The target is restriction endonuclease subunit S.

Target sequence: METWKKIRLGDACKTNTESYSTKEKWGFVNYLDTGNITNNTIDSIQFINLKNMKLPSRAKRKVRTDSIIYSTVRPNQRHFGIIKSQPENFLVSTGFAVIDVDTNILNADFLYYLLTQNTFVDNLHAVAEQTASAYPAIKPSDIENLEIEIPDLATQRKIACILSSLDRKIVKNTEINKNLAA

Starting binder: MDIYLELLEELGKKNFKMEPLKKMVKELIIEIAKKPISKEEAKKIFLEKFKKNGSDIKTAKELVDLIVEELYS

A model of the two together, with the target as the first chain:
């Protein structure tokens, strides 16, 4: 097997690139808060009718297909996932970092599995606990400054394919719809 | 494709939780892929982990062979 190379994550991805503006004047929002996803399983998406309800202040971040959403608060709670589809007018909480890979460098599924390893999550949680605030959190710059080791893209795809095959079969039609099918 | 999950389910005998087993296997795949080791050494390392876990060795060998052959292909 080839030697994996070290990269700075921020050189291979961008974080939090798109936000909702009230100038867009959506009539409703489908909103995912950090507490409503764990290990890529969505428990619920909140429907917000903007005709008669106020948009939560944290309902801001837009996602794309293959965006990784990764809670920056208490990383050991494992509130993270990878977006394969989304409902209409979908926003995620500012409590997530939204990570979009440069596909010339990183396979998104591979990165998702790398960032969700127990040892990686434990190390990231230790960093969050070093903050001076009463609320253990990491900043997007902390994510961008992470060093990771990666193989070439062909190897990344092979590993991601094997790992995703092991993850199937837990999903039912209802869970697929909750998890991102709109 | 589904053969990986079928073999993994067979390994998850009575009272064995599937999620810890899946997690162990996924992390081991990434760990082994980083090492400059032979296919045969990779299979050995994989099998020792299943032995320590009390898994059925015959089924574990089938799963390990499929994973390692794909990883080294």
């Amino acid at each position: 097997m080839e030697t994996w190379k070290k990269i700075r994550l921020g050189d291979a991805c961008k974080t939090n690139t798109e936000s909702y503006s009230t100038k867009e004047k959506w009539g409703f929002v489908n909103y995912l808060d950090t507490g409503n996803i764990t290990n890529n399983t969505i428990d619920s998406i909140q429907f917000i009718n903007l005709k008669n309800m106020k948009l939560p202040s944290r309902a801001k971040r837009k996602v794309r297909t293959d965006s990784i959403i990764y809670s920056t608060v208490r990383p050991n709670q494992r509130h993270f996932g990878i977006i394969k589809s989304q409902p209409e007018n979908f926003l995620v909480s500012t409590g997530f970092a939204v990570i979009d890979v440069d596909t010339n460098i990183l396979n998104a599924d591979f990165l998702y599995y790398l960032l969700t390893q127990n040892t990686f999550v434990d190390n990231l949680h230790a960093v969050a606990e070093q903050t001076a605030s009463a609320y253990p959190a990491i900043k997007p710059s902390d994510i961008e400054n992470l060093e990771i080791e990666i193989p070439d893209l062909a190897t990344q795809r092979k590993i991601a394919c094997i790992l995703s095959s092991l993850d199937r079969k837990i999903v039912k039609n209802t869970e697929i719809n909750k998890n991102l099918a709109a | 494709m589904d053969i990986y999950l079928e073999l993994l389910e067979e390994l998850g005998k009575k009272n064995f939780k599937m999620e810890p087993l899946k997690k162990m296997v996924k992390e081991l795949i990434i760990e082994i892929a980083k090492k400059p080791i032979s296919k045969e050494e990779a299979k050995k390392i994989f099998l020792e982990k299943f032995k320590k876990n009390g898994s059925d060795i015959k089924t574990a060998k089938e799963l390990v062979d499929l994973i390692v052959e794909e990883l080294y292909s």

Every structure here, and every judgment that a swap strengthens, weakens or preserves binding, is computed rather than measured.

Problem: Can you explain what swapping the binder's alanine 33 to isoleucine and tyrosine 72 to valine does to binding?

Solution: It greatly impairs predicted binding, so the starting design remains the lead. Ile33 rests against the target's Trp4 and Ile159 but lacks alanine's backbone hydrogen bond to Trp4. Val72 gives up tyrosine's contact with target Met1. Crowding at 33 and lost packing at 72 are both plausible causes.

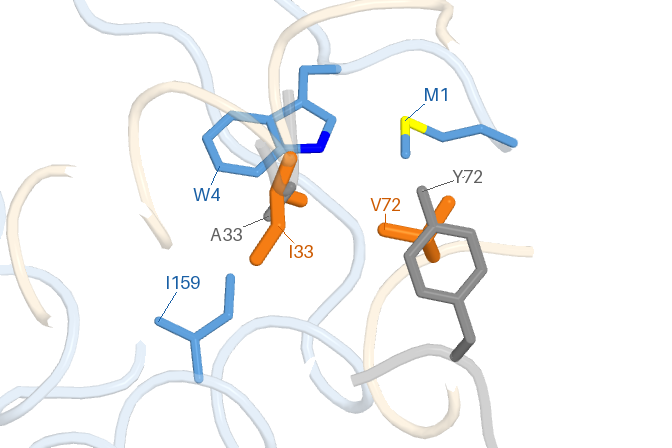
Alanine 33 to isoleucine and tyrosine 72 to valine, with old side chains gray, new ones orange, and target Met1, Trp4 and Ile159 blue. Here and below, any dashes link polar atoms that lie close in one sampled model; some don't hold up in repeat predictions, and the text doesn't count them.

Problem: Can I order lysine 23 to glutamine without worrying about losing binding?

Solution: Yes, binding is predicted to improve, and this variant becomes the current lead. Lysine lay against target Asn118, whereas glutamine hydrogen-bonds to the backbone of target Thr116. The binder's Glu27 also gains contact with target Gln117. A neutral amide that can pair with exposed backbone seems to suit this polar patch.

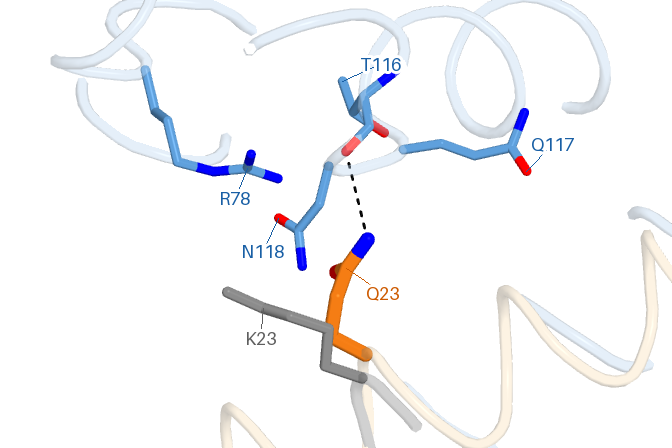
Lysine 23 to glutamine, beside target Arg78, Thr116, Gln117 and Asn118.

Problem: Is lysine 22 to tyrosine a help, a hindrance, or neither for binding the target?

Solution: A predicted hindrance, so it is dropped. Lys22, on the binder's second helix, forms a salt bridge with target Asp167 and touches Ile170. Tyrosine finds no lasting contact, perhaps because its rigid ring cannot follow the path of a flexible, positively charged chain.

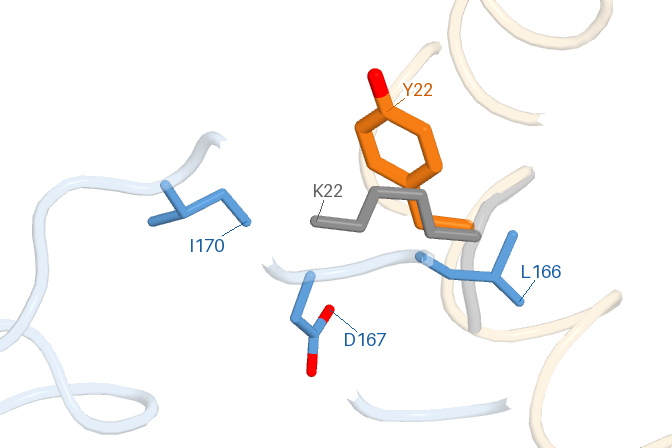
Lysine 22 to tyrosine, near target Leu166, Asp167 and Ile170.

Problem: What does leucine 5 to tryptophan do to binding?

Solution: It leaves predicted binding about unchanged, and leucine stays. From the first helix, tryptophan keeps leucine's contact with target Lys169 and also reaches Ile170, but the extra surface brings no clear benefit.

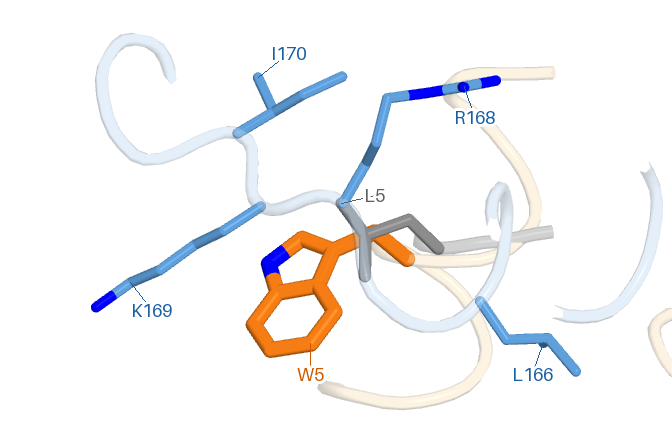
Leucine 5 to tryptophan, near target Leu166, Arg168, Lys169 and Ile170.

Problem: Can I safely order glutamate 27 to glutamine with lysine 34 to isoleucine?

Solution: No, predicted binding drops sharply, and neither swap is kept. Gln27 loses glutamate's hydrogen bond to the backbone of target Asn118. Ile34 still meets target Trp4 but cannot form lysine's salt bridge with Glu149. The binder's Gln23 also lets go of target Thr116. Together, these lost polar links probably account for the drop.

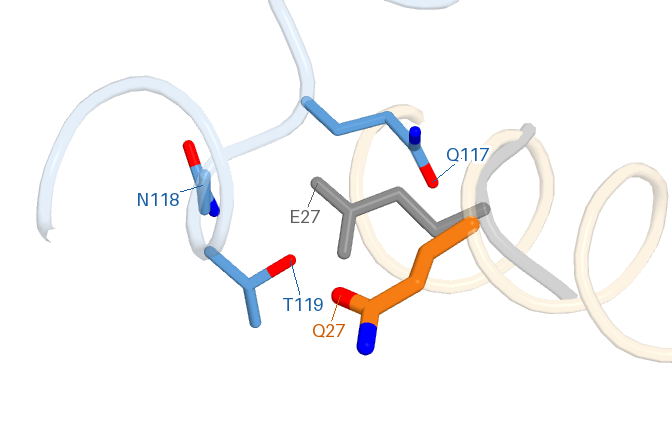
Glutamate 27 to glutamine, beside target Gln117, Asn118 and Thr119.

Problem: What is your verdict on combining glutamate 19 to lysine, alanine 33 to isoleucine, isoleucine 67 to valine and serine 73 to phenylalanine?

Solution: A severe predicted hindrance, so the current lead stands. In the lead, Glu19 and Ile67 only graze the target, Ala33 nestles against its Trp4 and Ile159, and Ser73's backbone bonds to its Lys158. The variant cannot be placed reliably, leaving no new contacts to interpret. Ile33 is a repeat suspect, though it is not isolated.

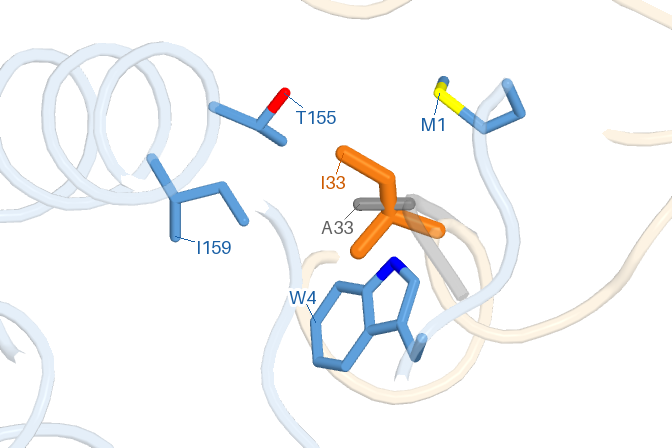
Alanine 33 to isoleucine, with target Met1, Trp4, Thr155 and Ile159.

Problem: How do isoleucine 29 to methionine and serine 73 to tyrosine affect binding?

Solution: They greatly impair predicted binding and are discarded. Ile29 touched target Leu163, and methionine extends to Ile159 and Ile162 as well. Meanwhile, the binder's Ala33 loses target Ile159 and its Leu71 loses target Ile162. Tyr73 retains the backbone bond to target Lys158. Methionine may displace its neighbours, although tyrosine could share the blame.

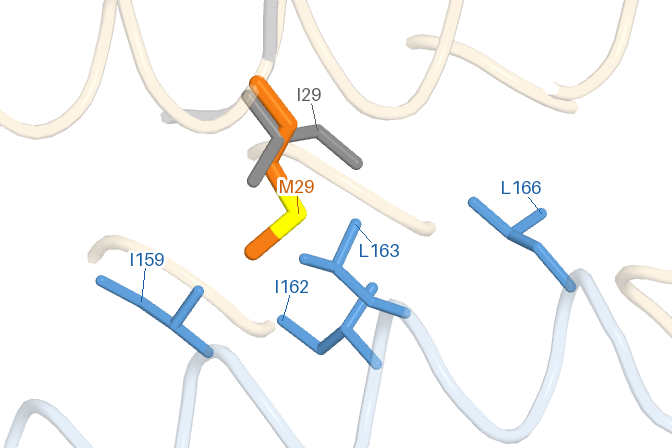
Isoleucine 29 to methionine, among target Ile159, Ile162, Leu163 and Leu166.

Problem: Can I order glutamate 27 to aspartate and isoleucine 67 to valine without losing binding?

Solution: Yes, binding is expected to hold steady, though the current lead is not replaced. The shorter Asp27 preserves the bond to target Asn118's backbone and trades packing against that residue for a hydrogen bond to its side chain. Val67, like isoleucine, only brushes target Ile162.

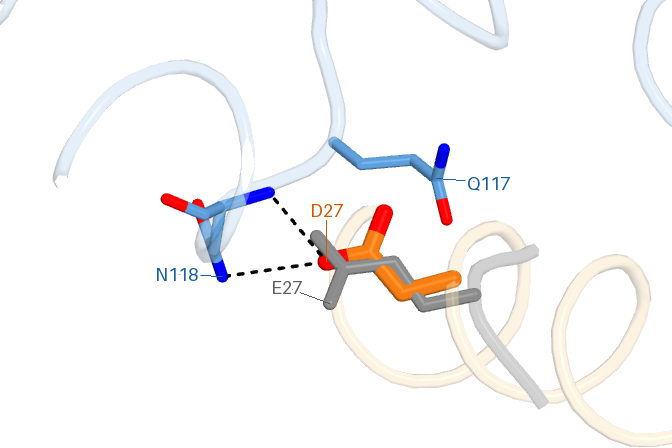
Glutamate 27 to aspartate, beside target Gln117 and Asn118.

Problem: Would you call glycine 12 to alanine with lysine 22 to arginine a help, a hindrance, or neither?

Solution: A predicted help, making this the current lead. Arg22 exchanges lysine's salt bridge with target Asp167 for packing against Leu166 and a hydrogen bond to its backbone, so that salt bridge appears replaceable. The binder's Lys26 now reaches target Leu166 too. Position 12 has no stable contact either way, but alanine may steady the first helix. Either swap could be responsible.

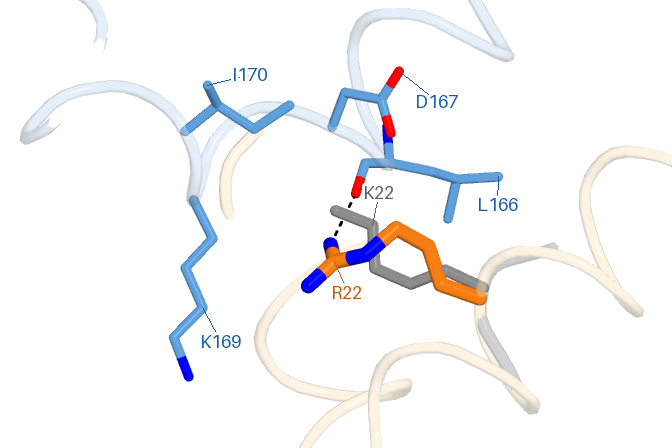
Lysine 22 to arginine, near target Leu166, Asp167, Lys169 and Ile170.

Problem: Can you explain what isoleucine 32 to valine does to binding?

Solution: It leaves computed binding much the same, and isoleucine stays. Although position 32 is on the second helix, neither side chain engages the target, so trimming a carbon probably matters little.

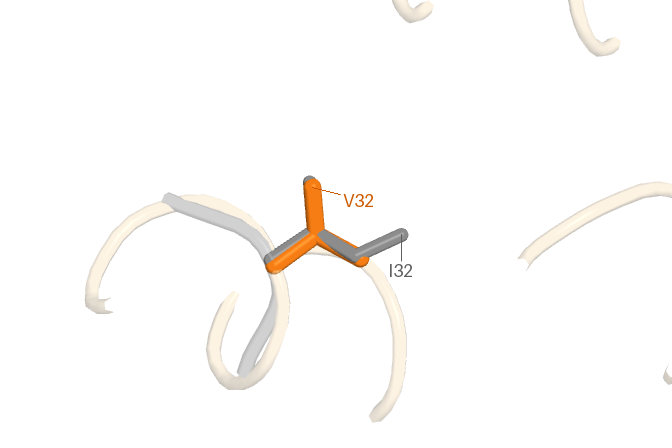
Isoleucine 32 to valine, with no target residue near enough to draw.

Problem: Could I order aspartate 2 to tryptophan, glutamine 23 to arginine, alanine 33 to isoleucine and leucine 71 to tyrosine together without worry?

Solution: No, predicted binding falls steeply, and the current lead stays. Asp2 had no firm contact, but Gln23 bonded to target Thr116, Ala33 met target Trp4 and Ile159, and Leu71 lay against target Met1 and Ile162. No trustworthy bound arrangement emerges, so the contacts cannot single out a cause.

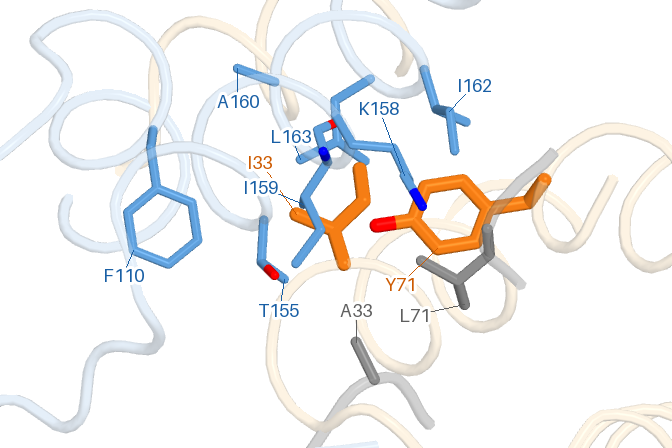
Leucine 71 to tyrosine and alanine 33 to isoleucine, laid onto the earlier design's pose near target Lys158, Ile159, Ile162 and Leu163.

Problem: What is your verdict on tyrosine 4 to phenylalanine, glutamine 23 to asparagine, methionine 24 to glutamate and alanine 33 to glycine?

Solution: A large predicted hindrance, and none is kept. Phe4 loses target Ser165, the shorter Asn23 misses target Thr116, and Gly33 keeps its backbone bond but no longer packs against target Trp4 and Ile159. Position 24 stays out of contact. The whole binder shifts and its Arg22 leaves target Leu166, suggesting that several losses add up.

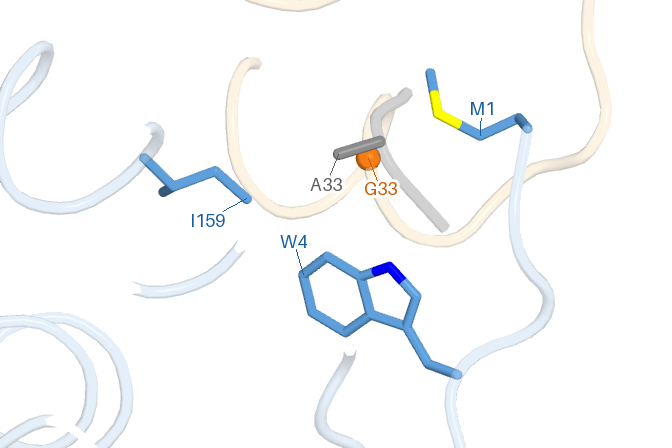
Alanine 33 to glycine, beside target Met1, Trp4 and Ile159.

Problem: What happens to binding with aspartate 2 to serine, phenylalanine 16 to leucine, glutamate 27 to aspartate and leucine 47 to methionine?

Solution: Predicted binding is enhanced, and all four swaps enter the current lead. Unlike aspartate, Ser2 settles against target Ser165 and hydrogen-bonds to its backbone. Asp27 keeps the bond to target Asn118's backbone, while the binder's Gln23 gains one to target Arg78. Positions 16 and 47 remain off the interface. Since Asp27 appeared in a neutral variant earlier, Ser2 is an appealing explanation, but effects within the binder's fold remain possible.

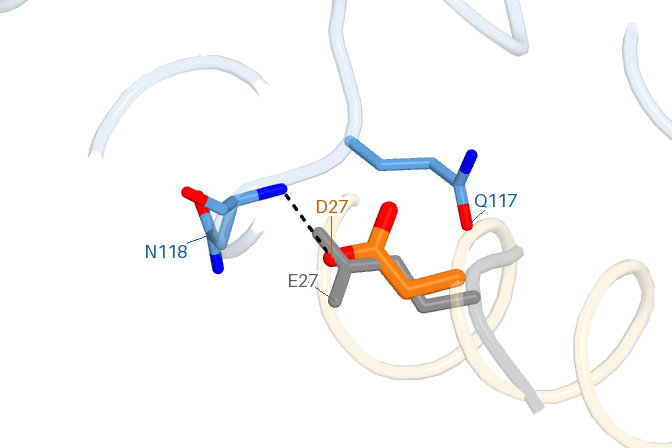
Glutamate 27 to aspartate, next to target Gln117 and Asn118.

Problem: Can I order serine 2 to tyrosine, isoleucine 30 to tyrosine, alanine 33 to methionine and tyrosine 72 to leucine without sacrificing binding?

Solution: No, a large drop is predicted, so the current lead stands. Tyr2 moves from target Ser165 to Val171. Tyr30 adds contacts with target Phe110 and Ile159 and bonds to the backbones of Phe110 and Leu114. Met33 still meets target Trp4 and Ile159, while Leu72 scarcely reaches target Met1. The added contacts do not explain the result, though the extra bulk may strain the fit.

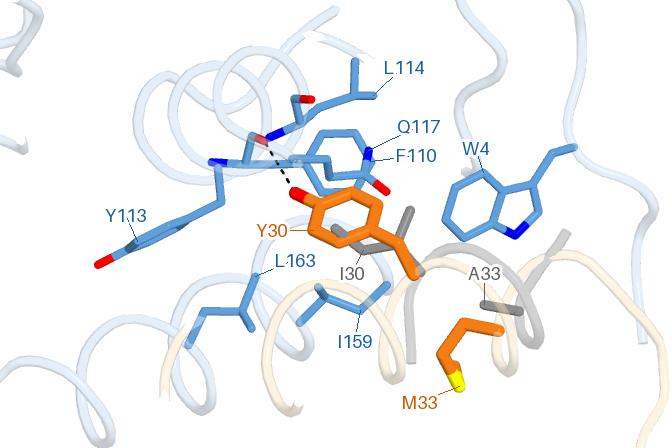
Isoleucine 30 to tyrosine and alanine 33 to methionine, among target Trp4, Phe110, Tyr113, Leu114, Ile159 and Leu163.

Problem: Are lysine 35 to methionine and phenylalanine 46 to methionine a help, a hindrance, or neither?

Solution: Neither, by prediction, and they are not carried forward. Lys35, in a loop, only skims target Met1, and methionine loses that faint contact. Position 46, on the third helix, engages the target in neither form.

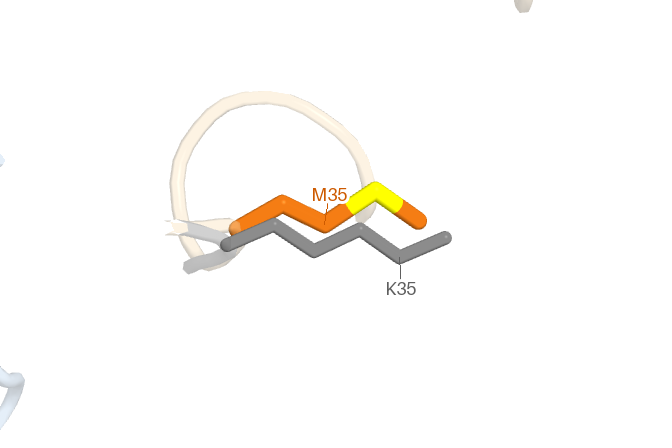
Lysine 35 to methionine, with no target residue close enough to show.

Problem: What do threonine 59 to isoleucine and lysine 61 to arginine do to binding?

Solution: They leave modelled binding essentially unchanged, and the current lead stays. Both sit on the fourth helix without persistent target contact before or after, which probably explains the tolerance.

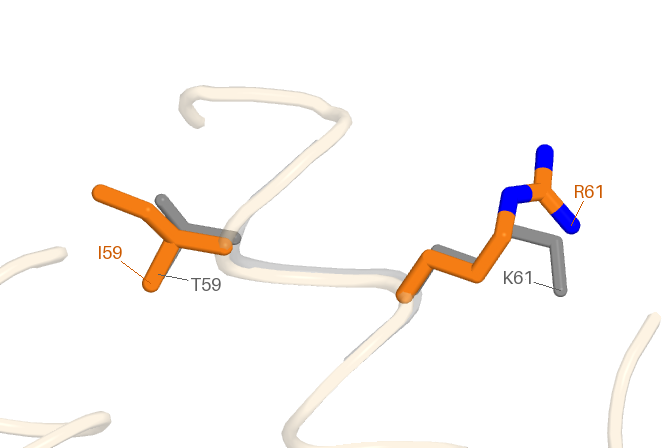
Threonine 59 to isoleucine and lysine 61 to arginine, with no target residue within drawing range.

Problem: Is it safe to order tyrosine 4 to phenylalanine with leucine 71 to valine?

Solution: No, binding is predicted to drop, so both are set aside. Tyr4 rested against target Ser165 and Leu166, which phenylalanine, lacking the hydroxyl, only grazes. Val71 gains a backbone bond to target Lys158 but loses leucine's packing against Met1 and Ile162. Looser packing at either position could be the cause.

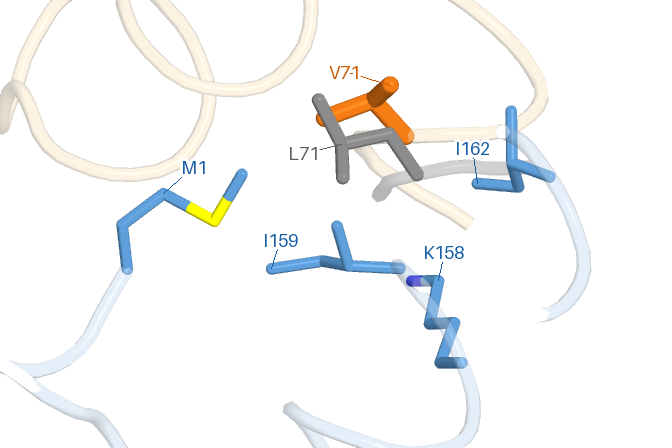
Leucine 71 to valine, near target Met1, Lys158, Ile159 and Ile162.

Problem: Could you give me your verdict on asparagine 15 to alanine, glutamine 23 to asparagine, aspartate 27 to glutamate and alanine 33 to glycine?

Solution: A major predicted hindrance, and the variant is dropped. Asn23 loses glutamine's bonds to target Arg78 and Thr116. Gly33 bonds to target Trp4 through its backbone but forfeits alanine's packing against Trp4 and Ile159. Position 15 remains out of contact and Glu27 still holds target Asn118, so the shortened residues at 23 and 33 are the likelier causes.

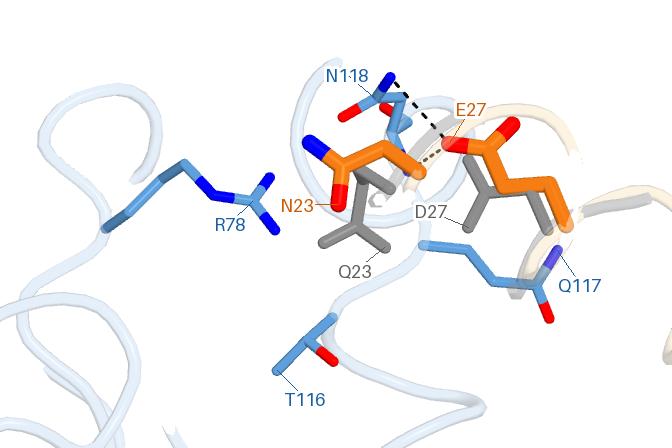
Aspartate 27 to glutamate and glutamine 23 to asparagine, beside target Arg78, Thr116, Gln117 and Asn118.

The best design overall carries the new residues Ser2, Ala12, Leu16, Arg22, Gln23, Asp27 and Met47. It is predicted to bind far better than the starting design, with a confidently modelled interface.

Final binder: MSIYLELLEELAKKNLKMEPLRQMVKDLIIEIAKKPISKEEAKKIFMEKFKKNGSDIKTAKELVDLIVEELYS

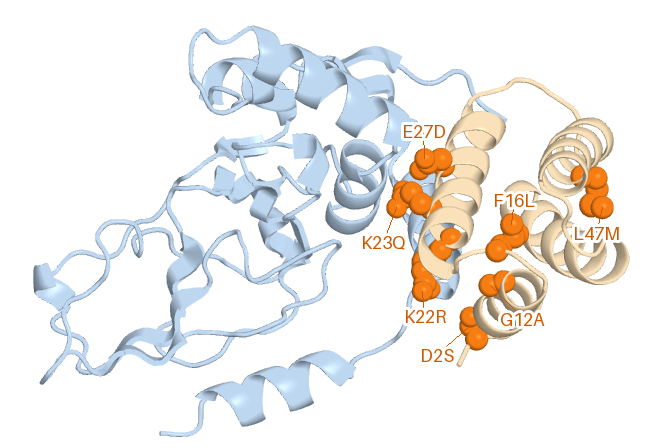
The final complex, with the target pale blue, the binder pale orange and side chains that differ from the start as orange spheres.

The predictions favor a binder whose second helix lays closely fitted nonpolar side chains, Ile29, Ile30 and Ala33, across the target surface formed by Trp4, Tyr113, Leu114, Ile159 and Leu163. Alanine looks like the preferred size at 33: every variant with a larger or smaller residue there fares far worse, although each carries other swaps too.

Around that core, they favor polar partners. The binder's Gln23 reaches target Arg78 and Thr116, an acidic residue at 27 bonds to the backbone of target Asn118, and a long, positive side chain at 22 engages the target around Leu166. The binder's Lys26 and Lys34 pair with target Asp167 and Glu149, respectively. At the edges, its small, polar Ser2 and aromatic Tyr4 meet target Ser165, its Leu71 and Tyr72 together cover target Met1 and Ile162, and its Ser73 backbone holds target Lys158.

The predictions argue against tyrosine at 22 and, less certainly because the swaps came in groups, against enlarging the core residues, shortening 23 or 71, or removing the charges at 27 and 34 together. They appear to reward a close fit with these polar links intact more than added contact alone.